# Substitutions in a nanobody designed against a DUF6881 protein

The target was a DUF6881 domain-containing protein from Oscillospiraceae.

Target sequence: MMDYVLTEWDHDLDDEPYLVYSELDESRMEIRKVEFFRNGICFSYGAERGNEGALSSVPFPEDLRKITGEAGECRAKAVSRQLFQEIWNQAQERPDGFMGMFF

Starting nanobody, numbered sequentially like the target: DVQLVESGGGLVQPGGSLRLSCAASGRTDSVYFTGWFRQAPGKEREFIGAINLILDITYYALSEYGRFTISRDNSKNTLYLQMNSLRPEDTAVYYCAAARIPGGLKPEFYDYWGQGTLVTVSS

In silico complex, binder last:
Amino acid sequence: MMDYVLTEWDHDLDDEPYLVYSELDESRMEIRKVEFFRNGICFSYGAERGNEGALSSVPFPEDLRKITGEAGECRAKAVSRQLFQEIWNQAQERPDGFMGMFF
Amino acid sequence: DVQLVESGGGLVQPGGSLRLSCAASGRTDSVYFTGWFRQAPGKEREFIGAINLILDITYYALSEYGRFTISRDNSKNTLYLQMNSLRPEDTAVYYCAAARIPGGLKPEFYDYWGQGTLVTVSS
């Protein structure tokens, strides 16, 4: 059974993600992710979209209230599969590196 | 679907206060972002602030300097904008907006909009 989590990062930067939607497998390892910026740009990672290196390398805790960051700068709550899938369908794949932009 | 109706706009003197209301009706449990924007003549629609209803977190535009406060009353499906220390540059049409998906803060990411209420700050 997969879980879905929304994490908010407490900062005012336009060039860093502030909302992150995560799909977790049964071991609570992140297998898909969508990052939102304040300007509404969003990037998706995992599955057929690649960029798995940006996924978390450690499992998420079962108690989401423990997700606080080093200085308490984030918080998280569960969301539905349906909400995550809707966001996944809207998100674009992260662009390839510099070489992809020229070809 | 979701209907939003603003009220409370009008003429106010500089330094005054005004509270705007936004009544929501319809399928209000289908939206997770709700907030306020404004548009002065000849300018683009400007973000004032919003509530992420999943996380219960409120975001404010940095230019507000604490003059504006957003709150809500879930029992009445009503969002409020309290505006204090009003200045002539606050003159604008104020809009309530809602989105199904918490995400971007720019106007294009909101699915539902009210008709707007005019606030005029003038001596």
């Amino acid at each position: 059974m997969m879980d879905y989590v929304l994490t908010e990062w407490d900062h005012d930067l336009d060039d860093e993600p502030y909302l992150v939607y995560s799909e977790l497998d049964e071991s609570r390892m992140e297998i898909r992710k969508v990052e939102f910026f304040r300007n509404g740009i969003c990037f998706s990672y995992g599955a057929e979209r690649g960029n798995e290196g940006a996924l978390s390398s450690v499992p998420f805790p079962e108690d989401l209230r423990k997700i606080t960051g080093e200085a308490g700068e984030c918080r998280a709550k569960a969301v539905s599969r349906q909400l995550f899938q809707e966001i996944w369908n809207q998100a674009q794949e992260r662009p390839d590196g510099f070489m992809g932009m020229f070809f | 679907d979701v209907q939003l109706v603003e009220s409370g706009g009008g003429l106010v003197q500089p330094g005054g206060s005004l509270r705007l209301s936004c009544a929501a009706s319809g399928r209000t449990d289908s939206v997770y972002f709700t907030g306020w924007f404004r548009q002065a003549p000849g300018k683009e629609r400007e973000f004032i602030g919003a509530i992420n209803l999943i996380l219960d977190i409120t975001y404010y535009a940095l230019s507000e300097y604490g003059r504006f406060t957003i709150s809500r009353d879930n029992s009445k499906n009503t969002l409020y904008l309290q505006m204090n220390s009003l200045r002539p540059e606050d003159t604008a049409v104020y809009y309530c907006a809602a989105a199904r998906i918490p995400g971007g803060l720019k106007p294009e990411f909101y699915d539902y909009w009210g008709q707007g209420t005019l606030v005029t700050v003038s001596s």

All structures and binding effects described here were predicted by computation, and none was measured in an experiment.

1. The starting nanobody served as the first lead. Its Ile57, in CDR2, rested against target Glu8 and Arg75. The substitution Ile57Ser was expected to enhance affinity and was carried forward. Serine formed hydrogen bonds with both residues, suggesting that a small hydroxyl group suited this charged patch better than a branched hydrocarbon.

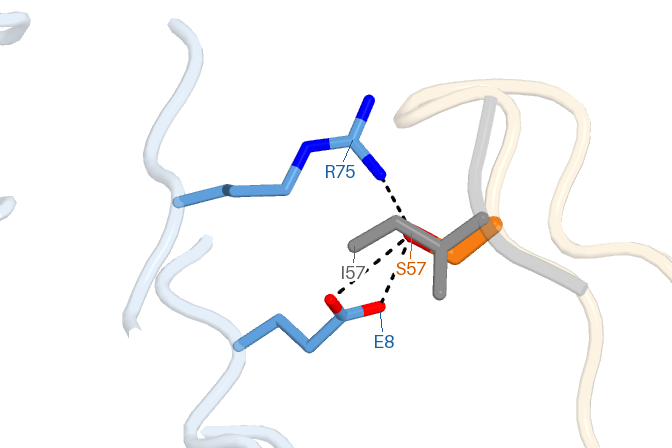
Ile57Ser beside target Glu8 and Arg75, with the old side chain in gray, the new one in orange and target residues in blue. Each close-up shows one of several predicted models, with close polar atoms joined by dashes; the discussion ignores those that don't recur across predictions.

2. Asn52Val altered a CDR2 residue that only grazed target Leu6 and Leu19. The variant was a far poorer predicted binder than the current lead and was set aside. No reliable bound arrangement emerged. The sparse original contacts did not explain so large an effect, although the asparagine amide may have helped to shape the loop.

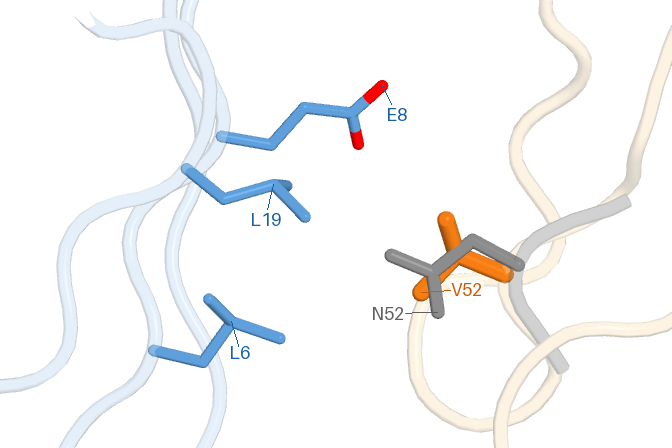
Asn52Val with target Leu6, Glu8 and Leu19.

3. Asp56, also in CDR2, made marginal contact with target Arg75, and Asp56Glu lengthened it by a methylene group while preserving its charge. The substitution was predicted to be tolerated, with no clear gain, so the current lead kept aspartate. The glutamate's backbone formed a hydrogen bond with Arg75, which apparently added little.

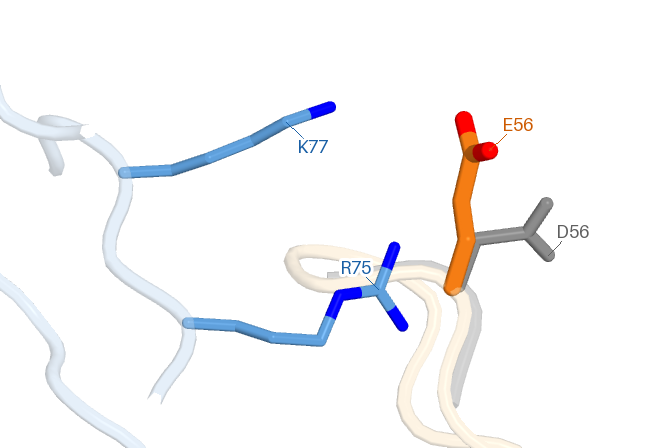
Asp56Glu with target Arg75 and Lys77.

4. In CDR3, Lys106Pro replaced a flexible, charged residue that lay against Asn39 in a target loop. The calculation favored this variant, and it became the current lead. Proline retained the contact with Asn39. Because its ring restricts the backbone, it may have steadied CDR3 in a shape suited to the target.

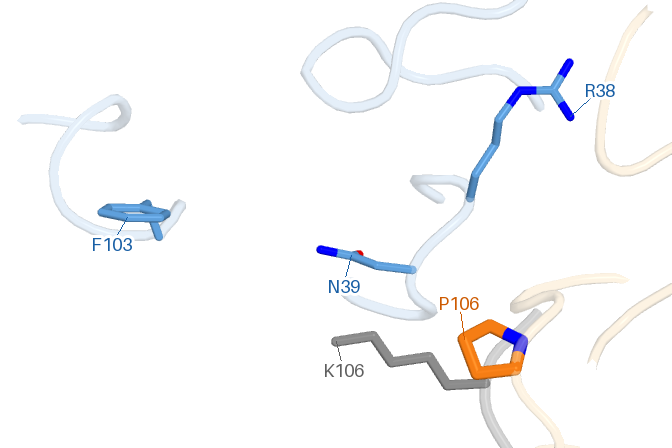
Lys106Pro with target Arg38 and Asn39.

5. Gly103Trp placed an indole ring at a CDR3 position whose backbone was hydrogen-bonded to target Tyr18. It was predicted to be severely damaging, and glycine was retained. The variant could not be placed on the target with confidence. Probably the loop lay too close to the surface to admit tryptophan, or needed the conformational freedom of glycine.

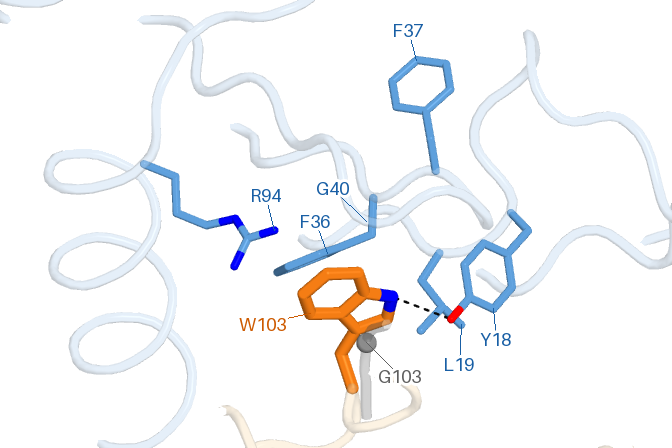
Gly103Trp with target Tyr18, Leu19, Phe36 and Phe37.

6. Leu55 of CDR2 lay across target strand residues Leu6, Glu8, Arg75, Ala76 and Lys77. Leu55His was expected to reduce affinity greatly and was not kept. Histidine formed a hydrogen bond with the Leu6 backbone but no longer packed against Ala76 or Lys77. Although some contacts appeared elsewhere, binder Ser57 lost its bond to Arg75, and binder Phe109 parted from target Asn39. The polar ring was probably a poor replacement for a broad nonpolar contact.

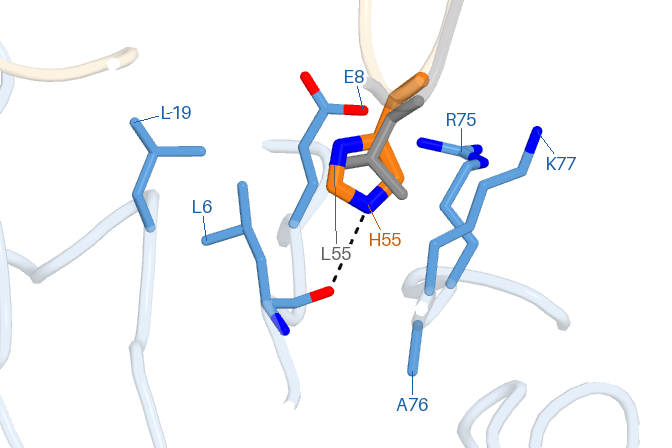
Leu55His with target Leu6, Glu8, Arg75, Ala76 and Lys77.

7. Pro106Ser exchanged the CDR3 proline resting on target Asn39 for a small polar residue. The result was a poorer predicted binder, so proline stayed. Serine only brushed target Arg38 and Asn39, and binder Phe109 also lost contact with Asn39. As with lysine, the comparison suggested that proline supplied a useful combination of packing and rigidity.

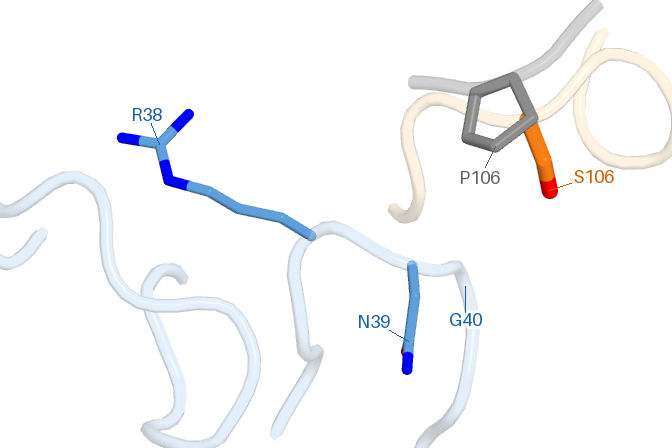
Pro106Ser with target Arg38, Asn39 and Gly40.

8. Leu105 of CDR3 leaned on target Arg38, and their backbones shared a hydrogen bond. Leu105Arg was strongly disfavored by the calculation and was dropped. The backbone bond survived, but two positive charges now lay close together and probably repelled each other. Binder Ile101 and Phe109 also lost their respective contacts with target Leu83 and Asn39.

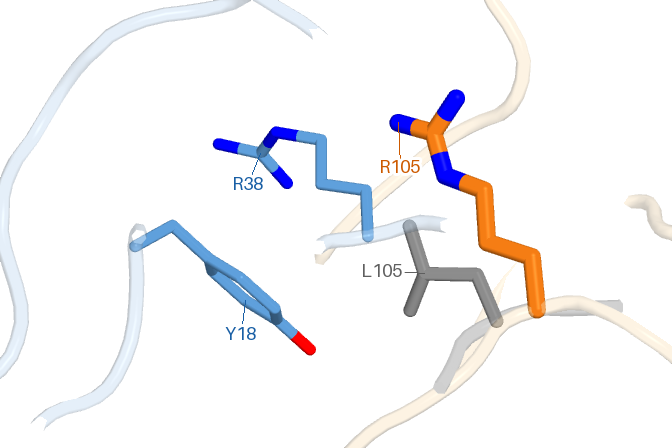
Leu105Arg with target Tyr18 and Arg38.

9. Gly104Gln added a side chain where CDR3 skimmed target Tyr18 and the stretch from Phe36 to Gly40. Predicted affinity fell sharply, and the current lead was unchanged. Glutamine packed against Phe36 and Gly40 and formed a hydrogen bond with the Gly40 backbone. However, the backbone bond between binder Leu105 and target Arg38 disappeared, along with some packing elsewhere. Making room for the side chain probably displaced the loop.

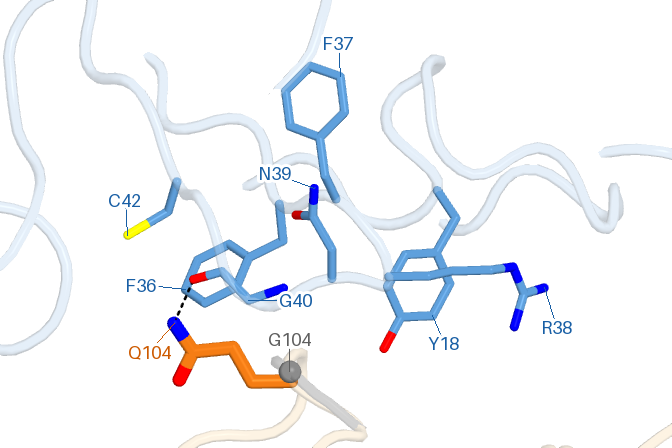
Gly104Gln with target Tyr18 and Phe36 through Gly40.

10. Phe109 of CDR3 covered target Asn39 and Gly40. Phe109Arg left predicted affinity about the same, and the current lead kept phenylalanine. Arginine lay against Gly40 and formed a hydrogen bond with its backbone, while binder Pro106 also gained contact with Gly40. These interactions may have compensated for the missing aromatic ring.

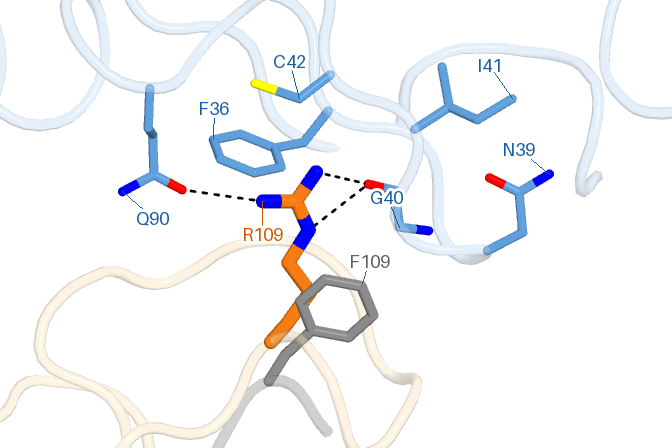
Phe109Arg with target Phe36, Asn39 and Gly40.

11. Leu105Asp introduced a negative charge at the CDR3 position that engaged target Arg38 through packing and a backbone hydrogen bond. This variant was a much poorer predicted binder and was discarded. Aspartate kept both interactions and added a salt bridge to Arg38, but contacts shifted across the interface. New ones formed at binder Ile54 and Tyr60, while the losses included the bond from binder Pro102 to target Tyr21. Since both charges fared badly here, nonpolar leucine may have better supported the overall fit.

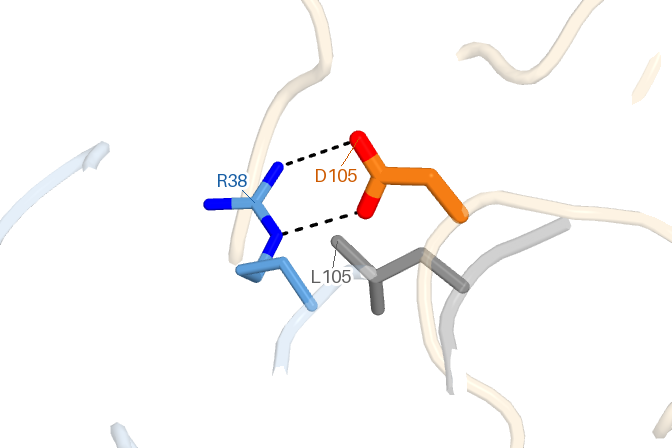
Leu105Asp with target Arg38, the old binder superimposed on the new pose.

12. Phe33Leu trimmed a CDR1 residue that had only glancing contact with target Tyr18. The substitution was predicted to be advantageous and joined Ile57Ser and Lys106Pro in the current lead. Leucine made no consistent contact with the target, and binder Ile101 lost its packing against target Leu83. The contacts therefore did not explain the gain, which may have arisen within the nanobody itself.

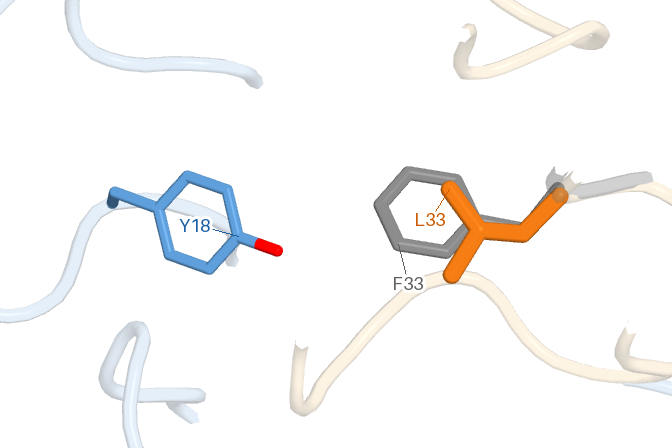
Phe33Leu with target Tyr18.

13. Gly104Arg put a long, charged side chain where CDR3 passed lightly over target residues Phe36 to Gly40. The calculation strongly disfavored it, and glycine remained. Arginine packed against Phe36 and Gly40 and reached target Gln90 with a hydrogen bond, but binder Leu105 lost both its backbone bond and its packing with target Arg38. As with glutamine, new contacts seemed to come at the expense of the neighboring anchor.

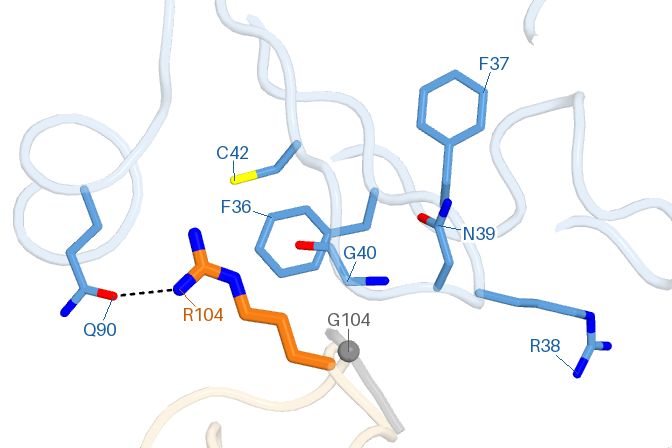
Gly104Arg with target Phe36 through Gly40 and Gln90.

14. The backbone of Pro102, in CDR3, was hydrogen-bonded to target Tyr21. Pro102Arg was expected to reduce affinity severely and was not adopted. The model found no dependable binding geometry. Proline may have held the backbone in position for that bond, and the much longer arginine may also have been hard to accommodate.

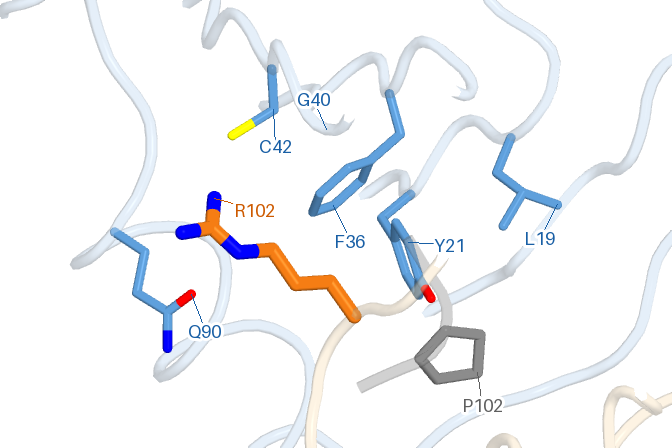
Pro102Arg superimposed on the earlier design's pose, with target Leu19, Tyr21 and Phe36.

15. Phe109Leu replaced the CDR3 ring lying over target Asn39 and Gly40 with a smaller, branched side chain. It was predicted to be damaging, so phenylalanine was kept. Leucine made only faint contact with Gly40. Given that arginine had been tolerated, reach toward this target loop seemed to matter more than hydrophobicity alone.

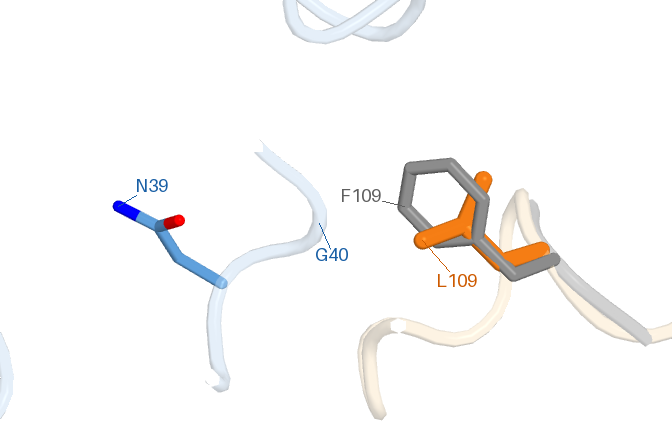
Phe109Leu with target Asn39 and Gly40.

16. Leu55Phe enlarged the CDR2 residue that, in the current lead, contacted target Leu6, Glu8, Ala76 and Lys77 and made a backbone hydrogen bond to Arg75. The calculation showed no clear preference, and leucine stayed. Phenylalanine preserved these interactions and added packing against target Thr7 and Arg75. A few contacts formed elsewhere, while binder Ile54 lost touch with target Val79. The contrast with histidine suggested that a ring was acceptable here provided it was nonpolar.

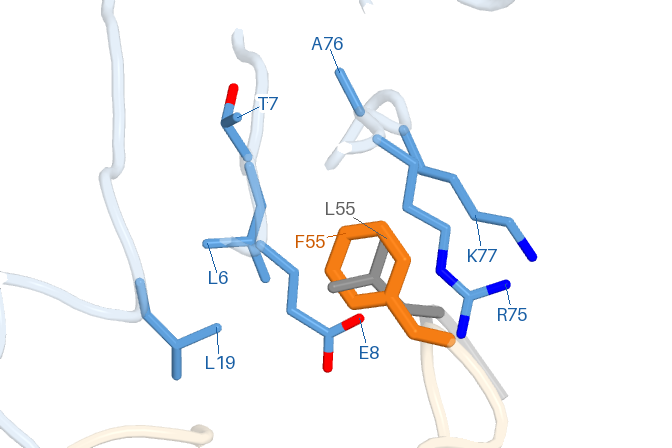
Leu55Phe with target Leu6 through Glu8 and Arg75 through Lys77.

17. Ile54 of CDR2 sat against the hydrophobic target residues Leu6 and Val79. Ile54Asp produced a far poorer predicted binder and was rejected. No convincing complex was obtained, so new contacts could not be assigned. Burying a carboxylate against these residues would probably have stripped it of water without offering a polar partner in return.

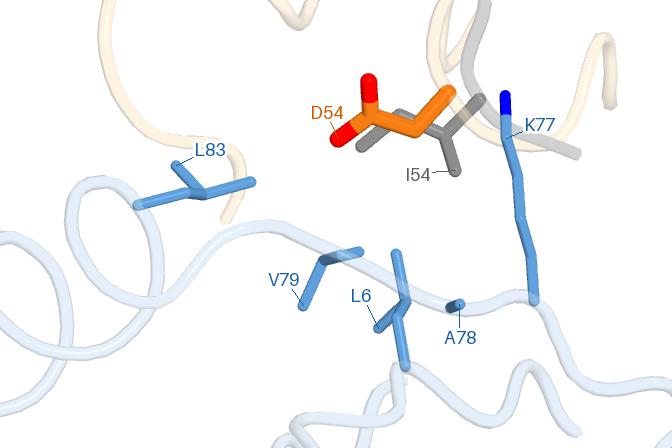
Ile54Asp with target Leu6, Lys77, Val79 and Leu83.

18. Ser57Ile restored the starting residue at the CDR2 position that was hydrogen-bonded to target Glu8 and Arg75. It was expected to reduce affinity, and serine was retained. Isoleucine packed against both residues without those bonds, and binder Tyr59 lost its hydrogen bond and packing with Glu8. Serine thus appeared to support a small polar network that included its neighbor.

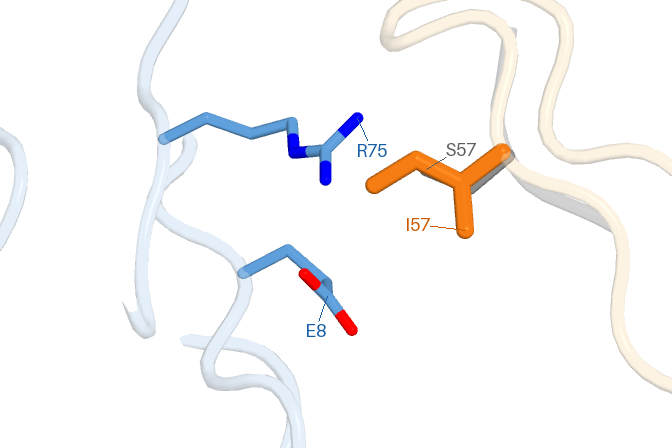
Ser57Ile with target Glu8 and Arg75.

19. Gly104Glu introduced an acidic side chain where CDR3 grazed target residues Phe36 to Gly40. The substitution was predicted to be highly damaging and was not kept. The variant had no well-defined position on the target. With neutral, positive and negative side chains all disfavored, the likely constraint was space or backbone geometry rather than charge.

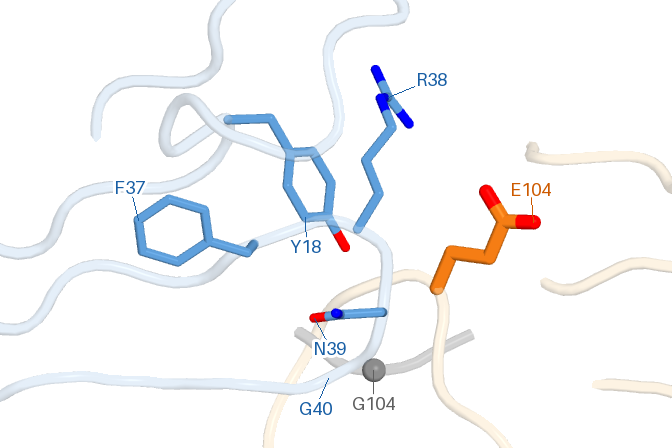
Gly104Glu with target Tyr18 and Phe37 through Gly40.

The best design overall combined Phe33Leu, Ile57Ser and Lys106Pro. It was a far better predicted binder than the starting nanobody, and its interface was modelled with confidence.

Final nanobody sequence: DVQLVESGGGLVQPGGSLRLSCAASGRTDSVYLTGWFRQAPGKEREFIGAINLILDSTYYALSEYGRFTISRDNSKNTLYLQMNSLRPEDTAVYYCAAARIPGGLPPEFYDYWGQGTLVTVSS

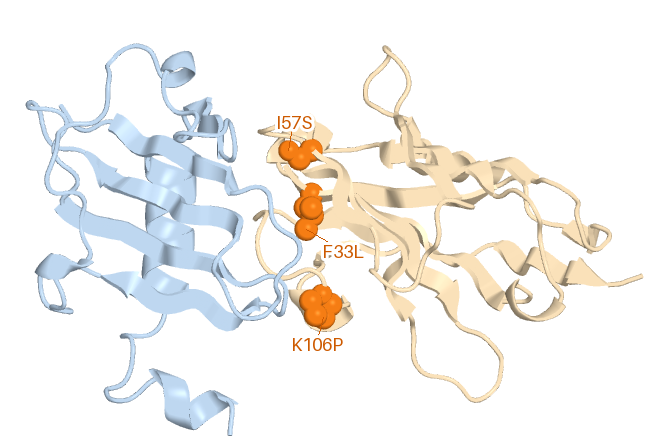
The final complex, with the target in pale blue, the nanobody in pale orange and the side chains that differ from the start as orange spheres.

Taken together, the predictions favored an interface carried by CDR2 and CDR3. In CDR2, they favored hydrophobic residues against the target's strands: isoleucine at binder position 54, beside target Leu6 and the loop residue Val79, and leucine or phenylalanine at 55. Serine was preferred at 57, where it bonded to target Glu8 and Arg75, with binder Tyr59 also engaging Glu8.

In CDR3, the calculation preferred the compact run of Pro102, Gly103, Gly104 and Leu105, whose backbone bonded to target Tyr21, Tyr18 and Arg38. It also favored proline at 106 and a side chain at 109, phenylalanine or arginine, long enough to reach target Gly40. Binder Arg100 formed a salt bridge with Glu86 on a target helix, and binder Ile101 lay against Glu86 and Ile87, although neither position was varied. At the margins of the interface, leucine was preferred to phenylalanine at binder position 33, and asparagine to valine at 52.

The predictions argued against charge at binder positions 54 and 105, a polar ring at 55, and bulky replacements at 102 to 104. An added hydrogen bond or salt bridge brought no predicted benefit when the existing backbone bonds of CDR3 were lost along the way.